Designing a minibinder for a gammaproteobacterial orphan protein

The surface this binder covers is a stretch of β-sheet, with neighboring loops and helices, on an orphan protein from Gammaproteobacteria. It mixes hydrophobic and aromatic side chains with acidic ones.

Target sequence: MVKRFSKYLIAISFYMGLVASATGHTYFFGVSELNVNPETQHLEIIHQYTGHDIENAIAQSKQIHFSAEHKHYDLYIQQYFERQFTLSRNQVNIPLNWLGFEVISGKVIAYQESQQQSFLPQLVVKNAILIDTYPKQVNTVNFQGKDLQGVALFGSLTFDYRIKEAIITPQTDH

Starting minibinder, 81 residues: MRVRVLDAHILQLPTPDGIHYVLVLKVLFGGRIERIFVRAFENLRGEIEVDSARDRDGNKADIDDDEILEIVERELARQRR

This is the structural model for those sequences.
Amino acid sequence: MVKRFSKYLIAISFYMGLVASATGHTYFFGVSELNVNPETQHLEIIHQYTGHDIENAIAQSKQIHFSAEHKHYDLYIQQYFERQFTLSRNQVNIPLNWLGFEVISGKVIAYQESQQQSFLPQLVVKNAILIDTYPKQVNTVNFQGKDLQGVALFGSLTFDYRIKEAIITPQTDH
Amino acid sequence: MRVRVLDAHILQLPTPDGIHYVLVLKVLFGGRIERIFVRAFENLRGEIEVDSARDRDGNKADIDDDEILEIVERELARQRR
């Protein structure tokens, strides 16, 4: 008998470990985690992307030299993620609060949260991070929260140059 | 020198073996405001271990390890209320 939750929990642990060990590669792959905090009901977001690619995308977009010494480094990183990753429901934007970012082993790890989201279905995720700069970029958004009945809901969404927007749907086996 | 926490956000990533936390802290330390990222793990018995405390650039934060653990335990307790 295969337990549904163990599959997703293994996948979450794998992504965390894999991203930490794969830093420094030039693979066009990015990951975001969308987790509803059961204590606060805030939607918490962790992005993990190749730092050099983020810097190059910003440099290209603004036609500037851009590195960690740039006087607006933190601000331009924030603006980039805020522009390229958005959430909405019923065509209404869900504001995201920028918490900050860090650089670890060549990765930019960025943190955002929303106000309370007690369920995930019908949430529309727009993810264009690095996609306009690198046509081979593939982004995964892993989500964990609850459906409309309060039952655990896990899954992932995939984004590339053809598909920059996706909707979280109820699982059919509820 | 004591660290004053001005702002704290706690993100959770549950796993089969426990809960991984990232604490995104804004602190007043030595007359400066700094952002510190603390990674911690809570095992299934509720025991908390601090894995790292780093600034934005990945350098070890210049805050005593015991004070980091105090901050982590206090902030987790606040979230659970």
């Amino acid at each position: 008998m295969v337990k549904r939750f163990s599959k997703y929990l293994i996948a979450i642990s794998f992504y965390m470990g894999l991203v930490a060990s794969a830093t420094g590669h030039t693979y066009f792959f990015g990951v975001s985690e969308l987790n509803v905090n059961p204590e606060t009901q805030h939607l918490e977001i962790i992005h993990q992307y190749t730092g050099h690619d983020i810097e190059n995308a910003i440099a290209q977009s603004k036609q500037i030299h851009f590195s960690a010494e740039h006087k607006h480094y933190d601000l331009y990183i924030q603006q980039y993620f805020e522009r390229q990753f958005t959430l909405s429901r019923n065509q209404v934007n869900i504001p995201l609060n920028w918490l900050g970012f860090e650089v670890i082993s060549g990765k930019v790890i960025a943190y955002q949260e929303s106000q309370q989201q007690s369920f995930l279905p019908q949430l529309v995720v727009k993810n264009a991070i690095l996609i306009d700069t690198y046509p081979k970029q593939v982004n995964t958004v892993n989500f964990q929260g609850k459906d409309l009945q309060g039952v655990a809901l896990f899954g992932s969404l995939t984004f590339d140059y053809r598909i920059k927007e996706a909707i979280i749907t109820p699982q059919t086996d509820h | 020198m004591r660290v004053r926490v001005l702002d704290a956000h706690i993100l959770q990533l549950p796993t089969p073996d426990g809960i991984h936390y990232v604490l995104v802290l804004k602190v007043l330390f030595g007359g400066r405001i700094e952002r510190i990222f603390v990674r911690a793990f809570e095992n299934l018995r509720g025991e908390i271990e601090v894995d790292s405390a780093r600034d934005r650039d990945g350098n070890k934060a210049d805050i005593d390890d015991d004070e980091i653990l105090e901050i982590v335990e206090r902030e987790l307790a606040r979230q659970r209320r």

All structures and outcomes here are computed, and none has been checked by experiment.

At the start, the binder's first strand sets L11 against target E44, I46 and Y111, while binder V22 and V24 reach Y111 from the second strand. The third strand brings F37 and R39 to target E102 and Y111. A loop extends R56 to target D74, and the helix places Q79 by target N37 and T40. Each candidate is made from, and compared with, the current lead, which is initially this design.

Candidate 1, R35K+F37M+D57S+Q79H, scores far below the current lead. No reliable pose emerges, so only the old contacts can be read. Binder R35 hydrogen-bonds to the backbone of target L99, F37 lies against target F101, E102 and Y111, and Q79 bonds to target N37. Disturbing all three may be too much, though no single mutation can be blamed.

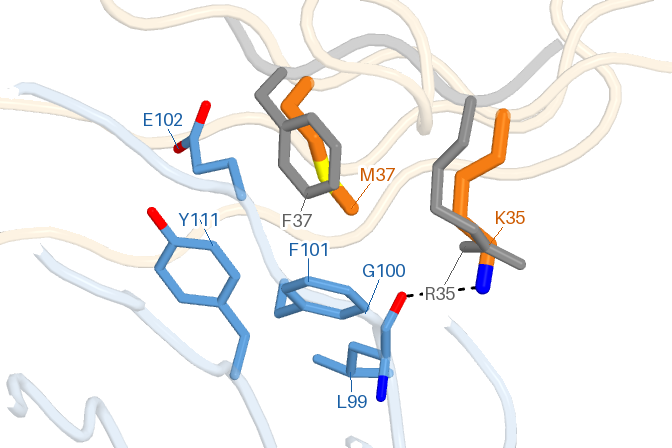
F37M and R35K near target L99, F101, E102 and Y111, with old side chains gray, new ones orange and target residues blue. Throughout, dashed lines are the polar contacts of just the one model drawn; the text counts only contacts that most of the models share.

Candidate 2 carries L11F+Q12N, and predicted binding is essentially unchanged. The phenylalanine keeps leucine's partners and also reaches target L99, while the asparagine loses glutamine's backbone hydrogen bonds to target N35 and E44. A gain may offset a loss. Neither mutation is kept.

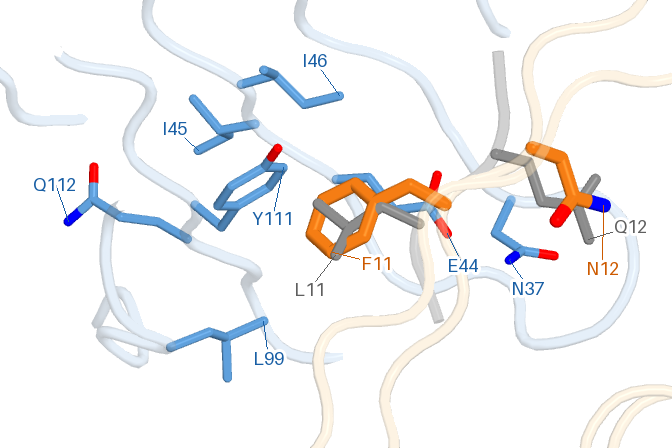
L11F and Q12N beside target N37, E44, I46, L99 and Y111.

With V22I+Q79N, candidate 3 has lower predicted affinity. Binder I22 still meets target Y111, but N79, one methylene shorter than glutamine, gives up target N37 and T40 and only grazes E39. The pose also shifts, which either mutation could cause.

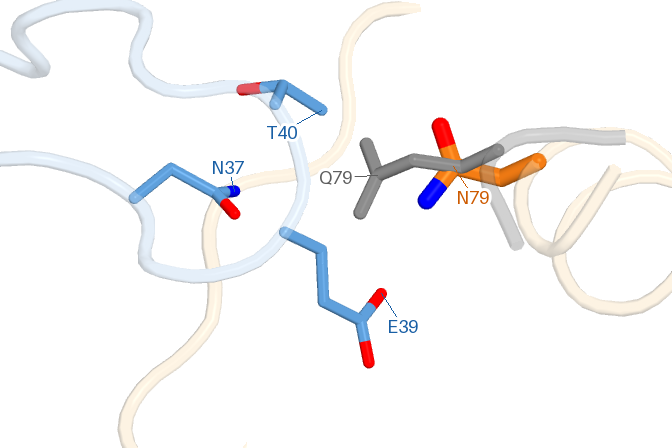
Q79N beside target N37, E39 and T40.

Candidate 4, P16W+R56I, underperforms in silico. Binder loop position 16 makes no lasting contact before or after. R56, however, forms a salt bridge with target D74, rests on F101 and E102, and pairs its backbone with that of target V103. The short, branched isoleucine keeps none of this, making it the likelier cause.

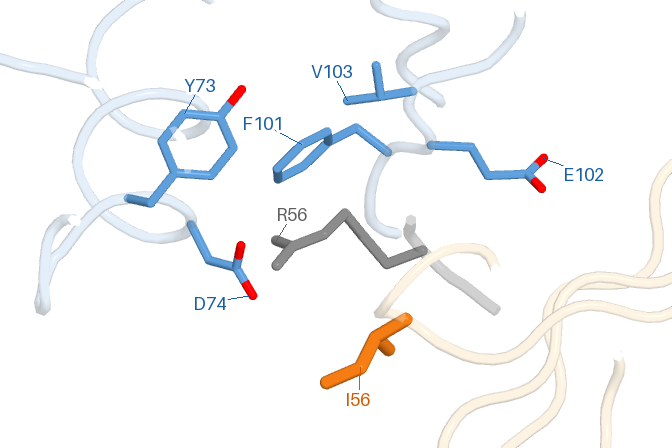
R56I with target Y73, D74, F101, E102 and V103.

In candidate 5, Q12N+R80W, the modelled interaction gets weaker. Binder N12 retains the backbone bond to target E44 but not to N35. On the helix, W80 touches target E39 as arginine does, while neighboring Q79 loses target T40. Since Q12N also appears in the neutral candidate 2, it may not be solely responsible.

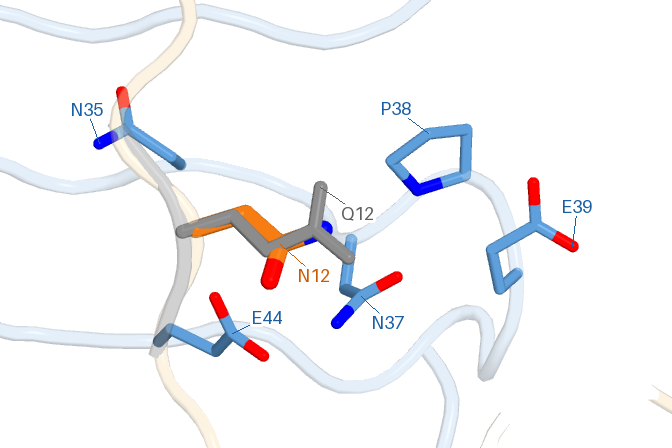
Q12N near target N35, N37 and E44.

Candidate 6, P14N+R39H, scores above the current lead. Binder position 14 only brushes the target either way. At 39, arginine's salt bridge to target E102 and hydrogen bond to Y111 give way to a histidine that both rests against E102 and hydrogen-bonds to it. A compact polar ring may fit here better than a long charged chain, although the mutations are not tested separately. Both carry forward in the new lead.

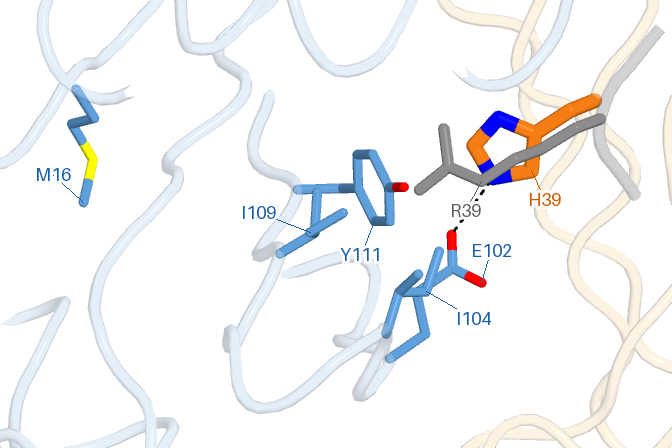
R39H with target M16, E102, I104 and Y111.

Candidate 7, N14R+V24I+E49V+D51V, scores about level with the current lead. Binder R14 gains a backbone hydrogen bond to target Q144, and I24 adds target L99 to its contact with Y111. The two valines abandon target R4, removing the salt bridge made by binder E49. These effects may cancel, and the lead stays.

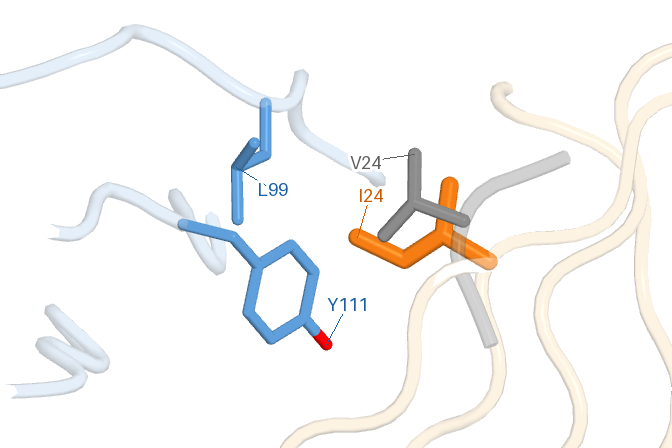
V24I beside target L99 and Y111.

For candidate 8, L11T+E49Y, predicted binding is sharply reduced. The small, polar threonine keeps target E44 but loses L99 and Y111, probably leaving that hydrophobic patch poorly covered. Binder Y49 stays against target R4 without a salt bridge. Candidate 7 loses that bridge at no net cost, which points toward L11T.

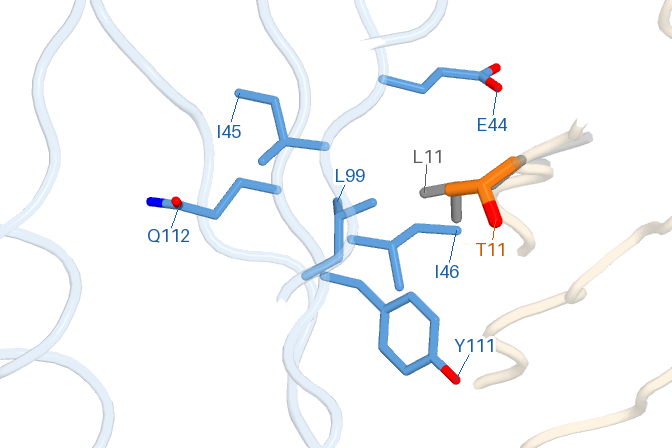
L11T among target E44, I46, L99 and Y111.

Candidate 9 brings I10F+H39K, and predicted affinity is lower. Binder position 10 remains marginal. K39 forms a salt bridge with target E102 and touches Y15, and new contacts appear with target A11 and F14, while binder Q79 loses target E39. The contacts do not readily explain the decline, though it fits a preference for histidine over a flexible cation.

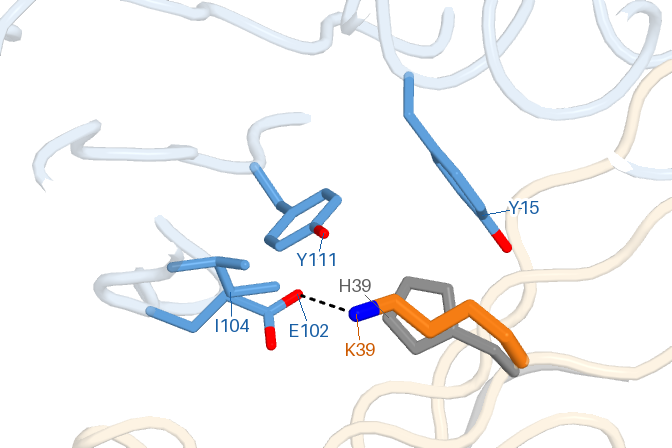
H39K with target Y15, E102, I104 and Y111.

With F37Y+H39N, candidate 10 scores below the current lead. Binder Y37 keeps phenylalanine's contacts and adds a hydrogen bond to the backbone of target F101, but N39 hardly reaches target E102. Losing histidine's hold there plausibly outweighs the added bond.

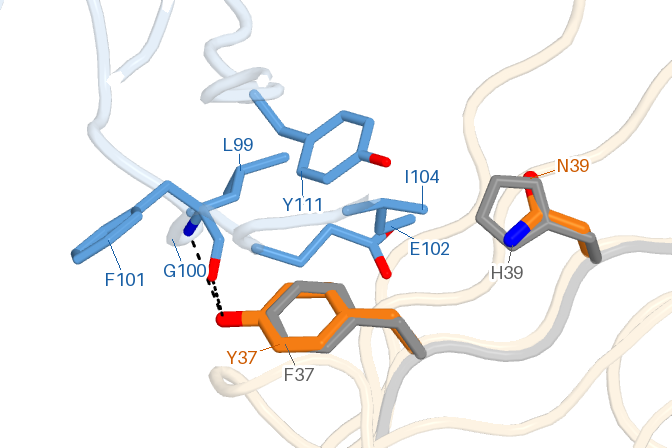
F37Y and H39N near target F101, E102 and Y111.

Candidate 11, L11E+Q12L+E49D+R54F, underperforms badly in silico. Its placement on the target is too uncertain to assign contacts. One suspect is L11E, which would put a negative charge beside target E44 and onto the hydrophobic surface of L99 and Y111, but the other mutations may contribute.

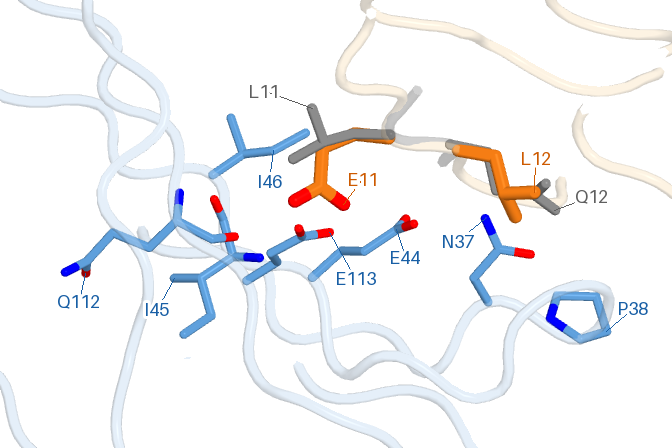
L11E and Q12L laid onto the current lead's pose, near target N37, E44, I46 and E113.

In candidate 12, L13V+F41L, predicted affinity holds about steady. Binder V13 lets go of target E33. On the third strand, L41 keeps target Y8, gains a backbone hydrogen bond to it, and trades target R4 for K7. These positions seem to tolerate smaller hydrophobic residues, but neither mutation is adopted.

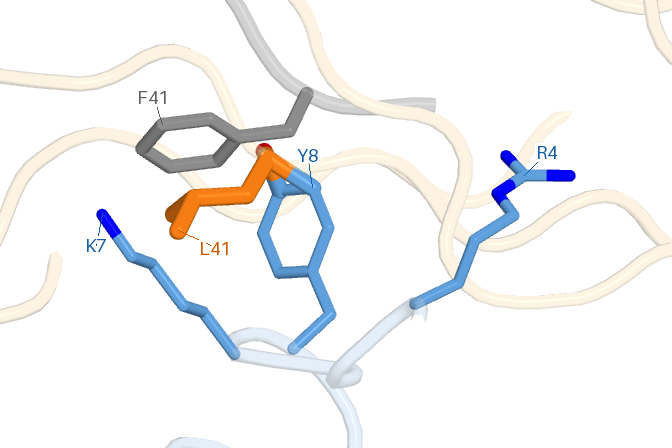
F41L beside target R4, K7 and Y8.

Candidate 13, V3A+H20Y+V24I+V50A, outperforms the current lead in silico. Neither alanine makes a steady contact. On the second strand, Y20 lies against target A11 and I12, whereas histidine meets Y8, and I24 spans target L99 and Y111. Tyrosine's broad ring may suit the nonpolar side of that target helix. V24I also occurs in the neutral candidate 7, so H20Y is a tempting explanation, but it is not isolated. All four mutations pass into the new lead, despite a lost hydrogen bond between binder H9 and target E113.

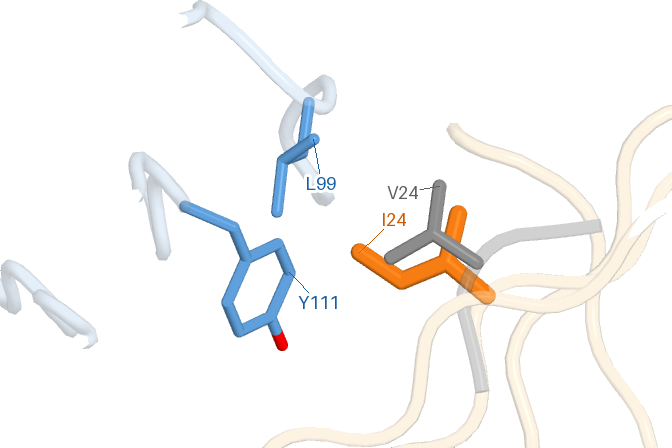
V24I with target L99 and Y111.

Candidate 14 combines N14D+V22T+E34R+E49V, and the modelled interaction weakens. Binder D14 loses the backbone bond that N14 now makes to target Q144, and neighboring L13 leaves target E33. Binder T22 still meets target Y111, though with a more polar surface. Positions 34 and 49 have little or no contact, so the first two mutations are likelier causes.

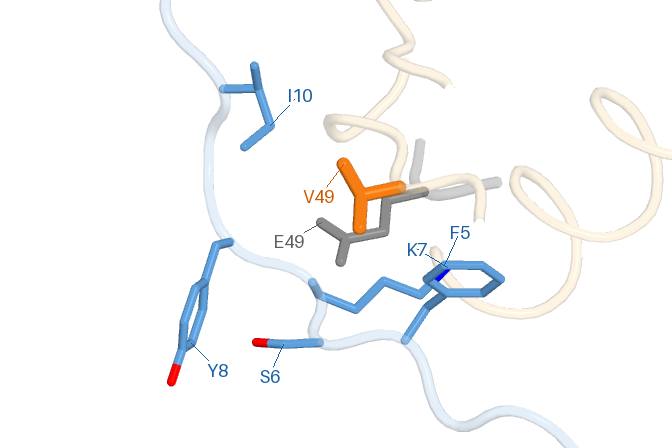
E49V near target S6, K7 and I10.

With I10N+L13H+V22L+H39W, candidate 15 has much lower predicted affinity. The binder adopts a different pose: L22 leaves target Y111 for Q48 and I109, W39 leaves target L9 and E102 for Q48, I104, S105 and K107, and H13 moves to target F29 through V31. The bulkier side chains may not fit the original arrangement.

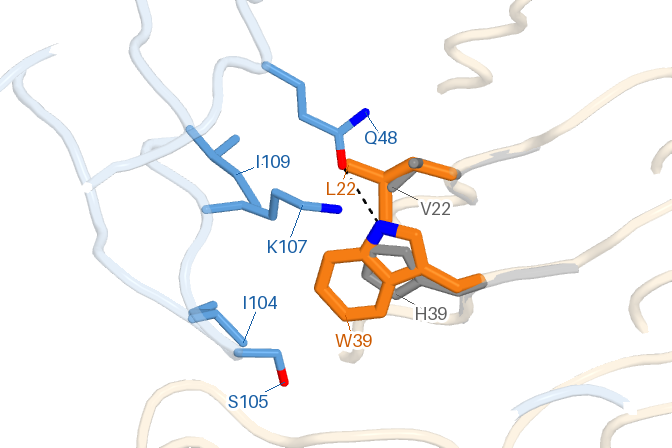
H39W and V22L near target Q48, I104, S105, K107 and I109, with the old binder laid onto the new pose.

Candidate 16, L11R+Q79N, scores far below the current lead. Binder R11 makes salt bridges with target E44 and E113 but leaves L99 and Y111. Binder Q12 loses its backbone bond to target E44, and N79 disengages. As in candidate 8, uncovering the hydrophobic patch looks costly, and the new charge pairs apparently cannot repay the combined losses.

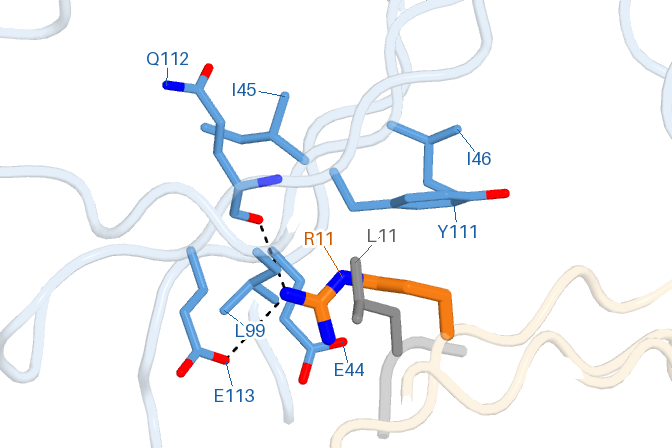
L11R among target E44, I46, L99, Y111 and E113.

For candidate 17, Q12Y+H39Y+E49D+D51M, predicted binding is greatly reduced. There is no dependable pose to inspect. In the lead, binder Q12 sits by target N37, P38 and E44, H39 by target L9 and E102, and D51 by target Y8. Two large tyrosines could crowd their sites, but that remains conjecture.

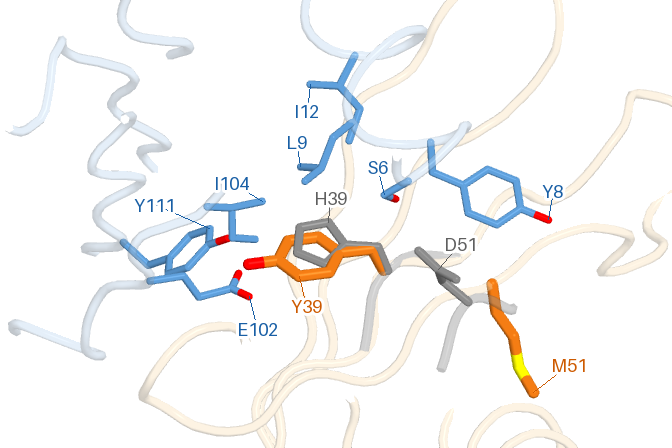
H39Y and D51M laid onto the current lead's pose, near target Y8, L9 and E102.

Candidate 18, P16I+R56Y, gives a weaker modelled interaction. Binder position 16 again has no stable contact. Y56 preserves the contact with target F101 and the backbone pairing with V103, but loses target Y73 and the salt bridge to D74. Together with candidate 4, this suggests that arginine's charge and reach matter.

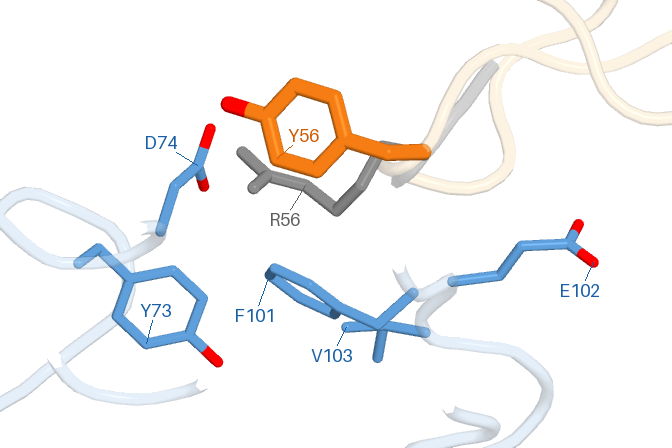
R56Y with target Y73, D74, F101 and V103.

The best design overall is candidate 13, which carries V3A+P14N+H20Y+V24I+R39H+V50A. It scores far above the start, and its interface is predicted with confidence.

Final sequence: MRARVLDAHILQLNTPDGIYYVLILKVLFGGRIERIFVHAFENLRGEIEADSARDRDGNKADIDDDEILEIVERELARQRR

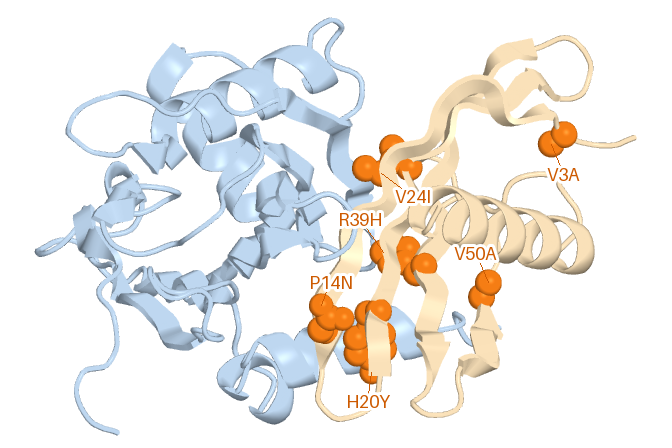
The final complex, with the target pale blue, the binder pale orange and side chains that differ from the start as orange spheres.

The predictions favor a binder that covers target L99 and Y111 with hydrophobic side chains: leucine or perhaps phenylalanine at binder position 11, valine at 22, isoleucine at 24 and an aromatic ring at 37. Around that center they favor histidine at 39 against target E102, arginine at 56 reaching target D74, and tyrosine at 20 on target A11 and I12. Glutamines at binder positions 12 and 79 hold the region from target N37 to E44. Because every candidate changes several residues, these preferences are inferences. The predictions argue against polar or charged residues at 11, against replacing R56 or shortening Q79, and, less certainly, against large aromatics at 39. They give no support to trading hydrophobic coverage for extra salt bridges.